# Shaping a Minibinder to an L,D-Transpeptidase

The target was an L,D-transpeptidase from the Terrabacteria group, possibly a single domain of the protein. Enzymes of this family typically cross-link the bacterial cell wall. The site was a patch of strands and loops with exposed aromatic side chains and several charged residues.

Target sequence: MDVNLSTQTLTAYEGSVPINTFIISSGKRSTPTITGSFHIYIKARTARMRGPDYDTPDVPYVMYFSGDYGIHGAYWHNSFGTPVSHGCVNMRVGDAAWLFDFASFGMLVKVHY

Starting binder, a helical protein of 78 residues: QNMRPREIFRMFLETAALVFEFSEEDEEELRRALERVFERLGVDLDGDSVDDDEMARLFEDMQEELEAVLERKRRRAQ

Computed backbone of the complex, before any changes:
């Protein structure tokens, strides 16, 4: 899958063929989403996400790709298309559900501007 | 780009322990389970790389073990 931080979009691929594109919300300027090539290596239907200034219960459809950076549903805001997160890639819950079912373990995640 | 087996093992274990707030007991339980997965699949921890098919099998089996550890942790908290 491809995460474009400049356009705030995530594109899912089957091989080299784009099959879905979603609007996402990545990390804000002070807590940017990391760039590079990664793999989905942990999936959780729900997870609690905590940081120094946030504690969010029952985060749905979490796909970790580097440390505690992940792609997941975000039920607590509607700012998709704007970088507002603490570093994770936020998706509409329904979009995250589809991606969670689609994404295999080891799937490539490329994050770039 | 392929990751080294030892890096996959370490990253999975450390991330799981962090995001699920493992005790030392939980972490050791998962470590032993992951050792069994690598042994079962014949993946050498000292190897140089893991191909895409091996990586997929590793992550699937490691996730199953993680879910088992989380279930046991949840039962202990009841």
């Amino acid at each position: 899958m491809d995460v474009n931080l400049s356009t705030q979009t995530l594109t899912a691929y089957e091989g080299s063929v784009p099959i879905n594109t979603f609007i996402i919300s990545s990390g804000k300027r002070s807590t940017p989403t990391i760039t590079g090539s990664f793999h989905i290596y942990i999936k959780a239907r729900t997870a609690r996400m905590r940081g120094p200034d946030y504690d969010t219960p029952d985060v749905p459809y979490v796909m970790y790709f580097s440390g505690d950076y992940g792609i997941h549903g975000a039920y607590w805001h509607n700012s998709f298309g704007t970088p507002v997160s603490h570093g994770c890639v936020n998706m509409r819950v329904g979009d995250a559900a589809w991606l969670f079912d689609f994404a295999s373990f080891g799937m490539l995640v490329k994050v770039h501007y | 780009q392929n990751m080294r087996p030892r890096e996959i093992f370490r990253m999975f274990l450390e991330t799981a322990a962090l995001v699920f707030e493992f005790s030392e007991e939980d972490e050791e339980e998962l470590r032993r389970a992951l050792e069994r997965v690598f042994e079962r699949l014949g993946v050498d921890l000292d190897g140089d790389s893991v191909d895409d098919d091996e990586m997929a099998r590793l992550f699937e089996d490691m996730q199953e073990e993680l879910e088992a550890v989380l279930e046991r942790k949840r039962r202990r908290a009841q």

All structures and binding effects here were computed and would need experiments to confirm them. A script made replacements in the binder, and each design was compared with the best so far, called the working design.

## Helices 1 and 3 at the target surface

The first design combined p.Val19Pro and p.Gln63Lys. In helix 1, Val19 had rested on the target's Tyr64 and Asp68. In helix 3, Gln63 had hydrogen-bonded to the backbone of target Lys43 and touched Phe105. Predicted binding was reduced, and no reliable complex emerged. Proline may have distorted the helix, or lysine may have suited the backbone site poorly.

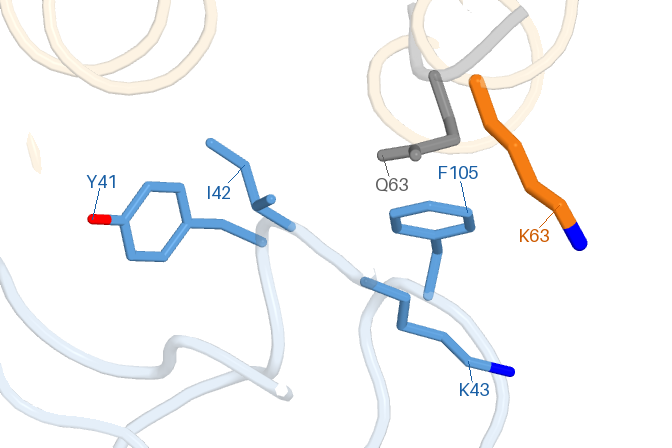
The binder's p.Gln63Lys replacement, old side chain gray and new orange, with target Tyr41, Ile42, Lys43 and Phe105 in blue. These views use one predicted model apiece and draw its polar contacts as dashes; the text follows the consensus of the predictions, so the two can differ.

Next came p.Ile8Leu, at a position with no stable target contact, and p.Gln63Asn, which shortened the amide bonded to target Lys43. The predicted gain was large, and this became the working design. Leu8 stayed off the target, while Asn63 kept the glutamine's contacts and added a hydrogen bond to the backbone of Tyr41. The binder's Glu60 also settled against target Phe105. The shorter amide probably fitted the strand better, although this pair of replacements could not establish that.

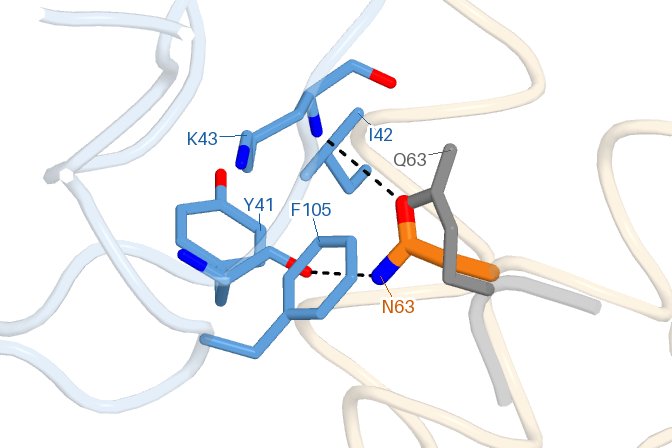
The p.Gln63Asn replacement beside target Tyr41, Ile42, Lys43 and Phe105.

The replacement p.Phe59Tyr added a hydroxyl to a ring that lay against the target's Tyr41, Phe105 and Gly106. The predicted effect was negative. Tyr59 retained only Tyr41, suggesting that a longer, polar-tipped ring fitted this largely nonpolar spot poorly.

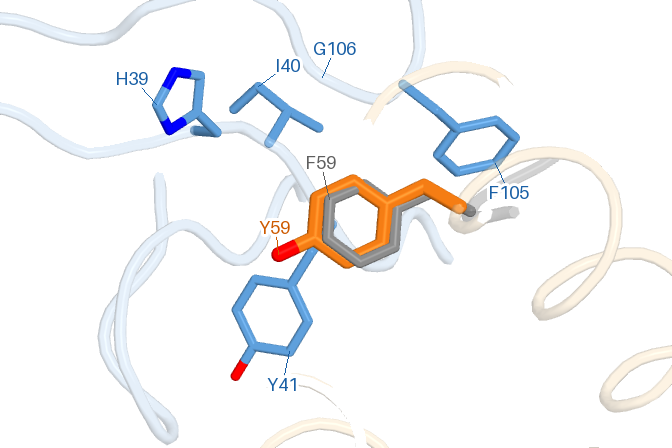
The p.Phe59Tyr replacement near target His39, Tyr41, Phe105 and Gly106.

In helix 1, p.Leu18Lys changed a residue that leaned on the target's Asp68. Predicted binding was greatly improved, and the lysine entered the working design. Lys18 formed a salt bridge with Asp68, so the likely benefit was that an exposed carboxylate now faced an opposite charge instead of a hydrocarbon.

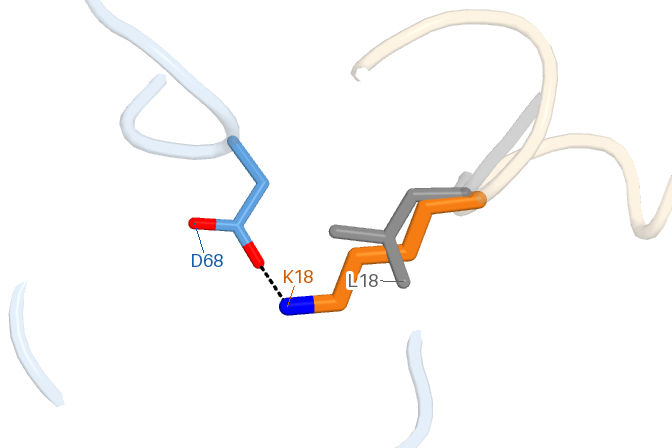
The p.Leu18Lys replacement beside target Asp68.

The following design carried p.Phe12Ala, p.Ala56Glu and p.Phe59Trp. Phe12 had covered target Tyr41 and Ile42, Ala56 had grazed Phe105, and Phe59 had touched Tyr41 and Phe105. It underperformed severely in silico, with no dependable binding pose. Removing one ring, enlarging another and placing a charge near Phe105 could each have disturbed the hydrophobic packing.

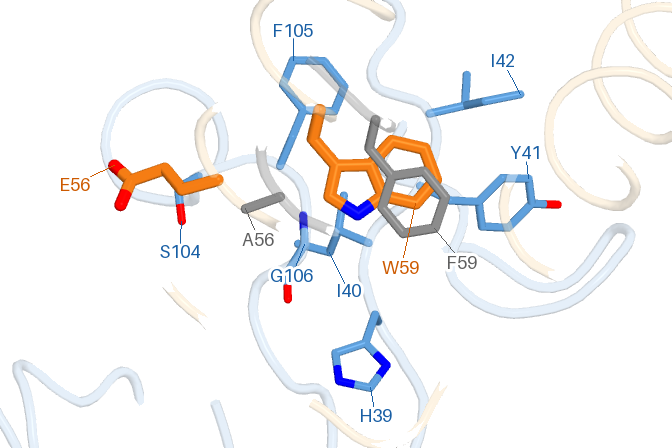
The p.Phe59Trp and p.Ala56Glu replacements near target His39, Tyr41, Phe105 and Gly106.

## The interface rim and positions beyond it

The replacement p.Glu21Arg reversed a loop charge that had paired with target Arg50, while p.Phe59Pro removed the ring lying on Tyr41 and Phe105. Predicted binding was essentially unchanged, and neither was kept. Arg21 lay against Arg50 despite their like charges, and Pro59 still touched Tyr41 and Phe105. The binder's Leu8 reached target Tyr41 and its Met11 reached Ser66 and Gly67, while its Phe20 left Ala44. This repacking may have offset any cost, and position 59 apparently did not require an aromatic ring.

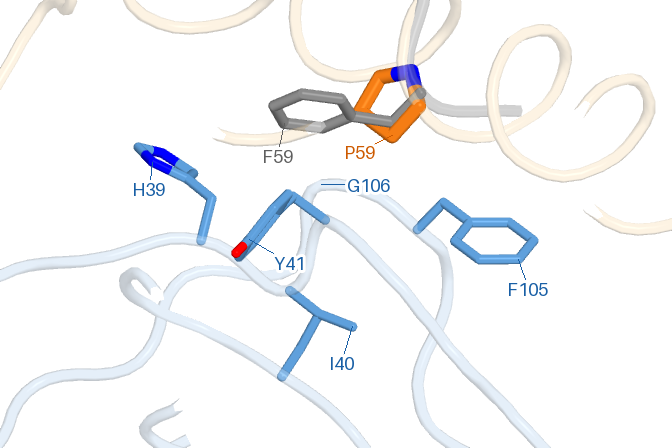
The p.Phe59Pro replacement near target His39, Tyr41, Phe105 and Gly106.

Another design joined p.Glu27Arg in helix 2, p.Ser49Pro in a loop and p.Glu54Val in helix 3. None of the old residues had a persistent target contact. The predicted effect was positive, and all three passed into the working design. The new residues also stayed off the target, although the binder's Met11 gained contact with target Ser66 and Gly67. An effect on the binder's fold or overall charge was possible, but the contacts did not reveal which replacement mattered.

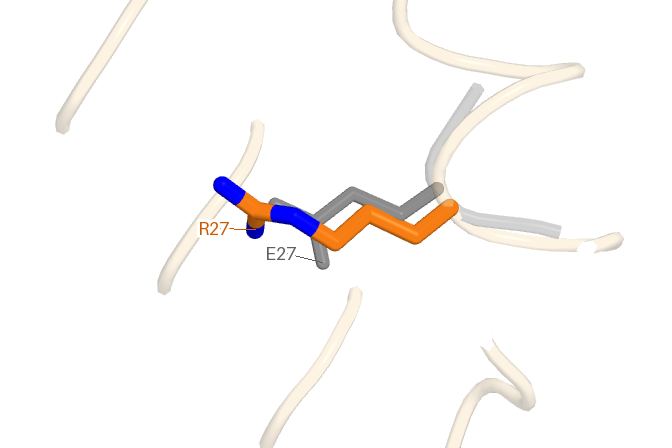
The p.Glu27Arg replacement, with no target residue close enough to be drawn.

The replacements p.Asp26Glu, p.Met55Lys and p.Asn63Gln were then made together. Asp26 had no regular partner, Met55 touched target His39, and Asn63 bonded to the backbone of Tyr41 and Lys43 beside Phe105. A predicted loss followed. Glu26 remained free, Lys55 still touched His39, and the binder's Gln1 met target Ser37. Gln63 kept its other contacts but lacked the Tyr41 bond, a plausible though unisolated cause.

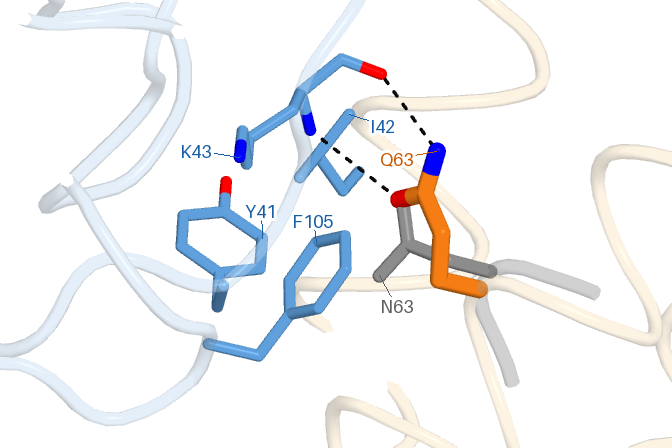
The p.Asn63Gln replacement beside target Tyr41, Ile42, Lys43 and Phe105.

## Helix 1 and the neighboring termini and loops

The next design comprised p.Thr15Ile, p.Lys18Phe and p.Val54Glu. Thr15 had hydrogen-bonded to target Tyr41 and the Gly67 backbone while nestling among those residues, Ile42 and Asp68. Lys18 had paired with Asp68, and Val54 had no lasting contact. Predicted binding was sharply reduced. Ile15 merely touched Tyr41 and Gly67, Phe18 lay on Asp68, and Glu54 stayed off the target. The binder's Phe20 and Leu66 gained target Ile42, but its Met11 lost Ser66 and Gly67 and its Glu21 lost a salt bridge to Arg48. Nonpolar packing seemed a poor substitute for the lost polar interactions.

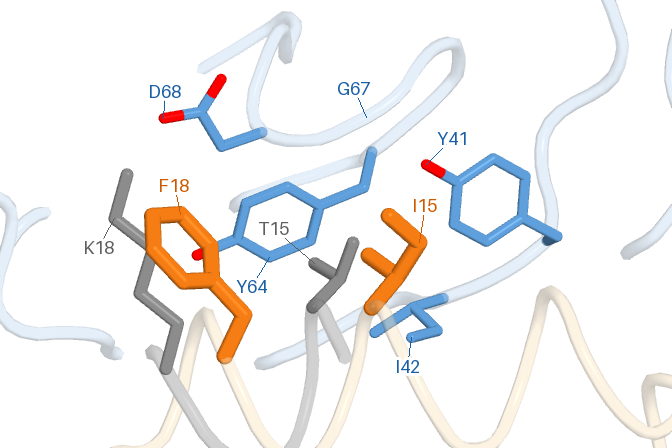
The p.Thr15Ile and p.Lys18Phe replacements near target Tyr41, Ile42, Gly67 and Asp68.

With p.Met11Trp, p.Lys18Tyr and p.Phe20Tyr, the affected contacts were those of Met11 with target Tyr41, Ser66 and Gly67, Lys18 with Asp68, and Phe20 with Ala44. The predicted effect was strongly negative, and the binder could not be placed with confidence. Added bulk and loss of the positive charge were both possible causes.

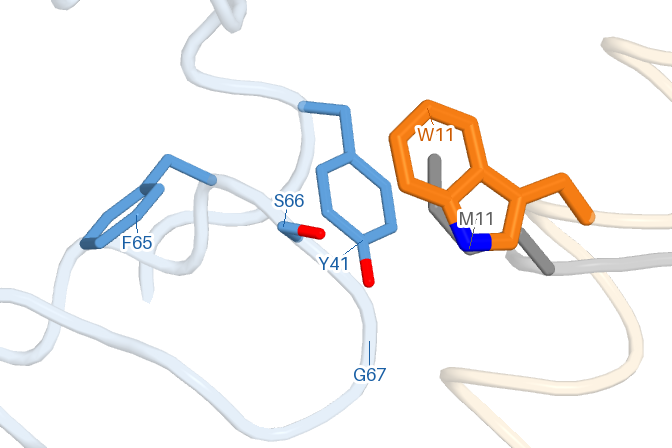
The p.Met11Trp replacement near target Tyr41, Phe65, Ser66 and Gly67.

A further design combined p.Thr15Ser, p.Ala56Phe and p.Asn63Phe. Thr15 had bonded to target Tyr41 and Gly67, Ala56 had brushed Phe105, and Asn63 had bonded to the Tyr41 and Lys43 backbone. The predicted loss was large, leaving no trustworthy pose. Phenylalanine cannot make the amide's hydrogen bonds, and the new rings may have crowded Phe105, but serine could also have contributed.

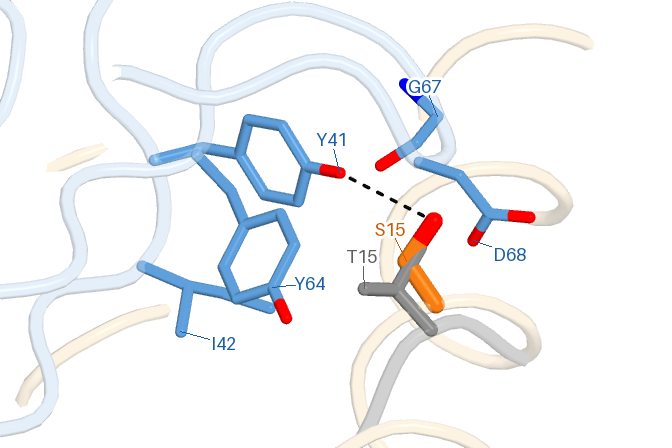
The p.Thr15Ser replacement near target Tyr41, Ile42, Gly67 and Asp68.

Near the binder's amino terminus, p.Asn2Tyr altered a residue that only skimmed target His39. This design underperformed in silico. Tyr2 found no stable partner, while the binder's Met11 lost target Ser66 and Gly67 and its Glu21 lost Arg48. The contacts did not explain how the effect spread so far.

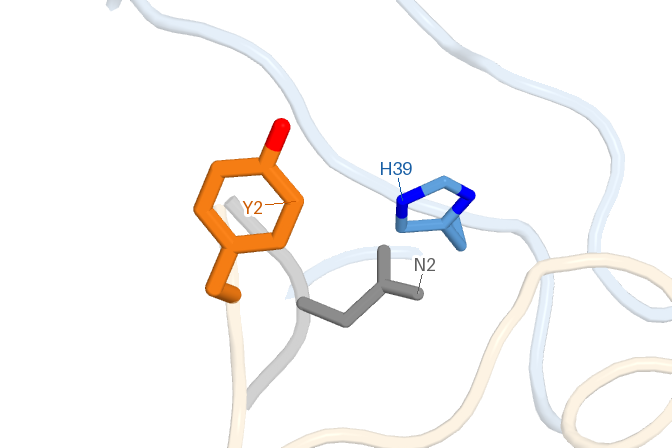
The p.Asn2Tyr replacement near target His39.

The single replacement p.Thr15Leu removed the hydroxyl that bonded to target Tyr41 and Gly67. Predicted binding was greatly reduced. Leu15 kept the threonine's packing partners and added Tyr64, but formed no hydrogen bond. The binder's Phe59 gained target His39, while its Met11 again lost Ser66 and Gly67 and its Glu21 lost Arg48. Broader packing apparently could not make up for the hydroxyl.

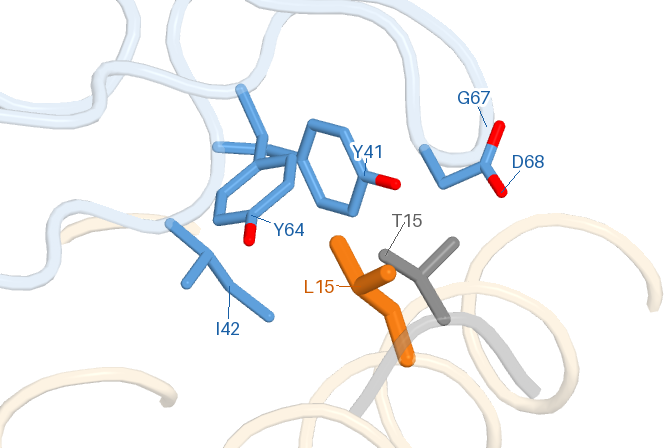
The p.Thr15Leu replacement among target Tyr41, Ile42, Tyr64, Gly67 and Asp68.

On its own, p.Thr15Ser kept that hydroxyl but removed the methyl group from a residue fitted against target Tyr41, Ile42, Gly67 and Asp68. The result was a large predicted loss. Ser15 still bonded to Tyr41 but lost the Gly67 bond and its packing on Ile42 and Asp68. The binder's Phe59 and Leu66 gained target His39 and Ile42, respectively, while its Met11 left Ser66 and Gly67 and its Phe20 left Ala44. Threonine's methyl probably both filled space and oriented the hydroxyl.

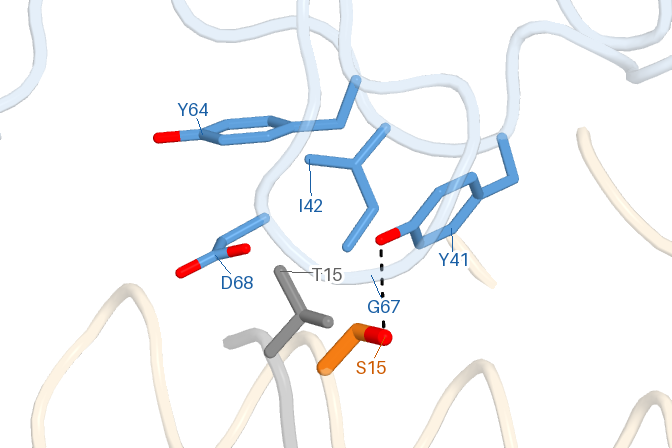
The p.Thr15Ser replacement among target Tyr41, Ile42, Tyr64, Gly67 and Asp68.

Then came p.Thr15Tyr, p.Glu21Asp and p.Met55Ser. Besides the bonds of Thr15 to target Tyr41 and Gly67, these involved the salt bridges of Glu21 to Arg48 and Arg50 and the contact of Met55 with His39. The design fell far below the working design in silico and gave no credible complex. Tyrosine may have been too large for the threonine's niche, though the shortened side chains could also have mattered.

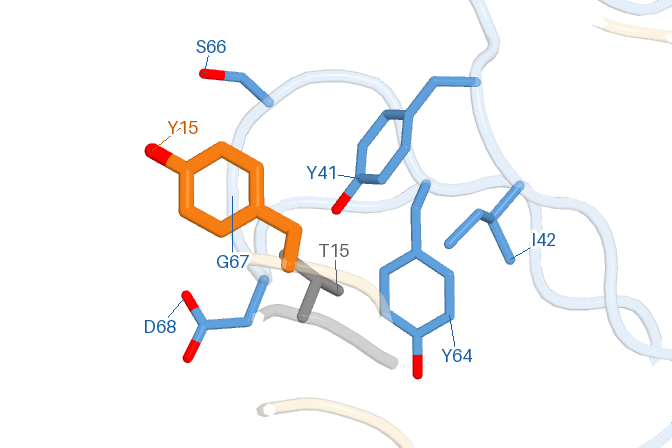
The p.Thr15Tyr replacement near target Tyr41, Tyr64, Ser66, Gly67 and Asp68.

The replacement p.Val19Ala trimmed a side chain resting on target Tyr64. Predicted binding stayed about level, and valine was retained. Ala19 left Tyr64 but made a backbone-to-backbone hydrogen bond with target Arg48. The binder's Lys18 gained hydrogen bonds with target Arg50, its Thr15 traded packing on Gly67 for Tyr64, and its Glu21 lost the Arg50 salt bridge. These exchanges seemed to balance.

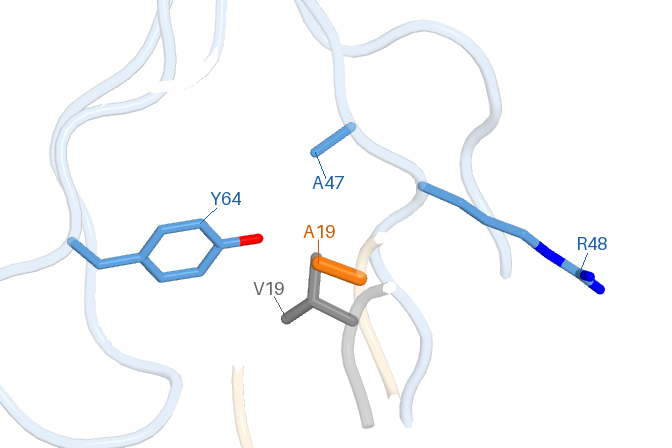
The p.Val19Ala replacement near target Ala47, Arg48 and Tyr64.

## Helix 3 and the target backbone

Made alone, p.Asn63Gln lengthened the amide that bonded to the backbone of target Tyr41 and Lys43. The predicted effect was strongly negative. Gln63 touched Phe105 without those bonds, and the binder's Glu60 and Glu21 lost target Phe105 and Arg48, respectively. This isolated the importance of asparagine and suggested that an extra methylene put the amide out of register with the strand.

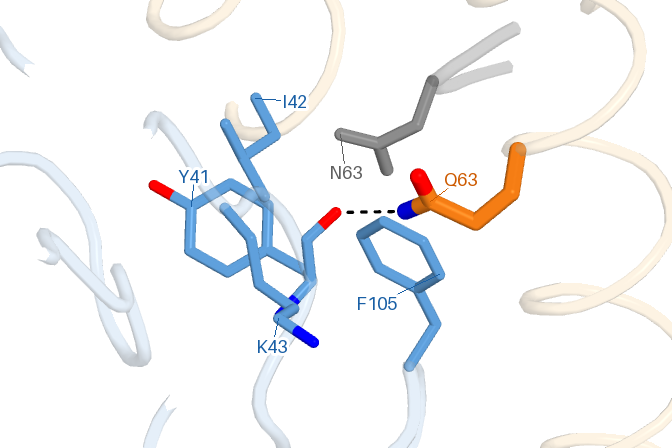
The p.Asn63Gln replacement beside target Tyr41, Ile42, Lys43 and Phe105.

The combination p.Thr15Ile, p.Met55Lys and p.Asn63Gln changed the residues bonded to target Tyr41, Gly67 and Lys43, along with the methionine on His39. Predicted binding was much reduced. Ile15 packed broadly, Lys55 touched His39 and Gln63 touched Phe105, but none made hydrogen bonds to the target. The binder's Glu21 lost its salt bridges, its Phe59 exchanged target Phe105 for His39, and its Gln1 reached Phe38. The missing hydrogen bonds were the likeliest explanation.

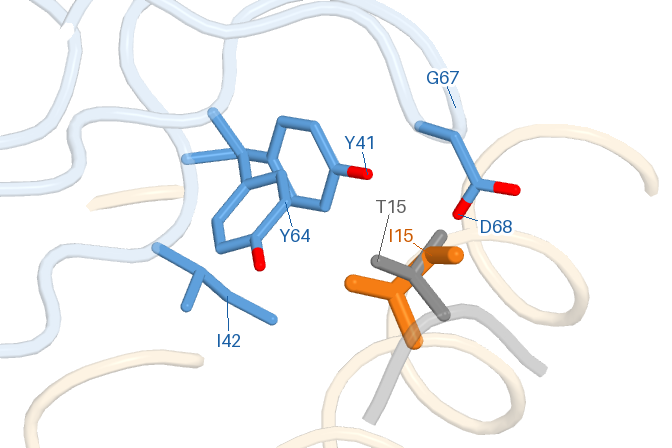
The p.Thr15Ile replacement among target Tyr41, Ile42, Tyr64, Gly67 and Asp68.

## The complete interface

The best design overall carried p.Ile8Leu, p.Leu18Lys, p.Glu27Arg, p.Ser49Pro, p.Glu54Val and p.Gln63Asn. It far outperformed the starting binder in silico, and its interface was predicted with confidence.

Final sequence: QNMRPRELFRMFLETAAKVFEFSEEDREELRRALERVFERLGVDLDGDPVDDDVMARLFEDMNEELEAVLERKRRRAQ

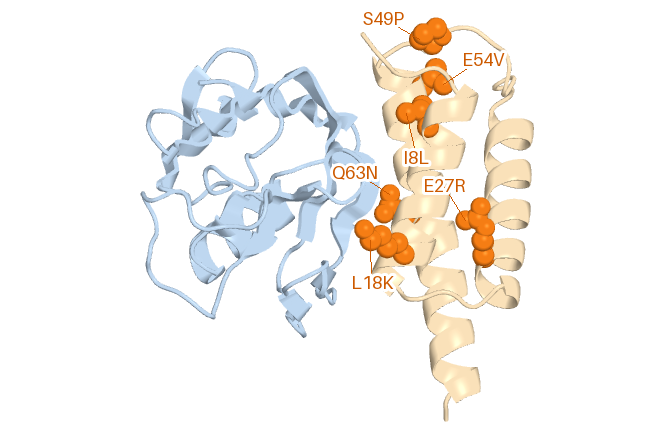
The whole final complex, with the target pale blue, the binder pale orange and side chains that differ from the start as orange spheres.

The predictions favored precisely sized polar residues at three binder positions: threonine at 15 for target Tyr41 and Gly67, asparagine at 63 for the backbone of Tyr41 and Lys43, and positively charged lysine at 18 for Asp68. Around them, the binder's Met11, Phe12 and Phe59 supplied nonpolar cover for target Tyr41 and its neighbors, while Met55 lay on His39. The binder's Val19 and Glu21 appeared more negotiable, although Glu21 complemented target Arg48 and Arg50.

The predictions argued against dropping either the hydroxyl or the methyl at position 15, lengthening the amide at 63, using leucine at 18, or placing tyrosine at 2 or 59. Designs with several new bulky rings also fared poorly, though no single ring could be blamed. Overall, the models favored well-placed hydrogen bonds and a matched charge over additional hydrophobic bulk.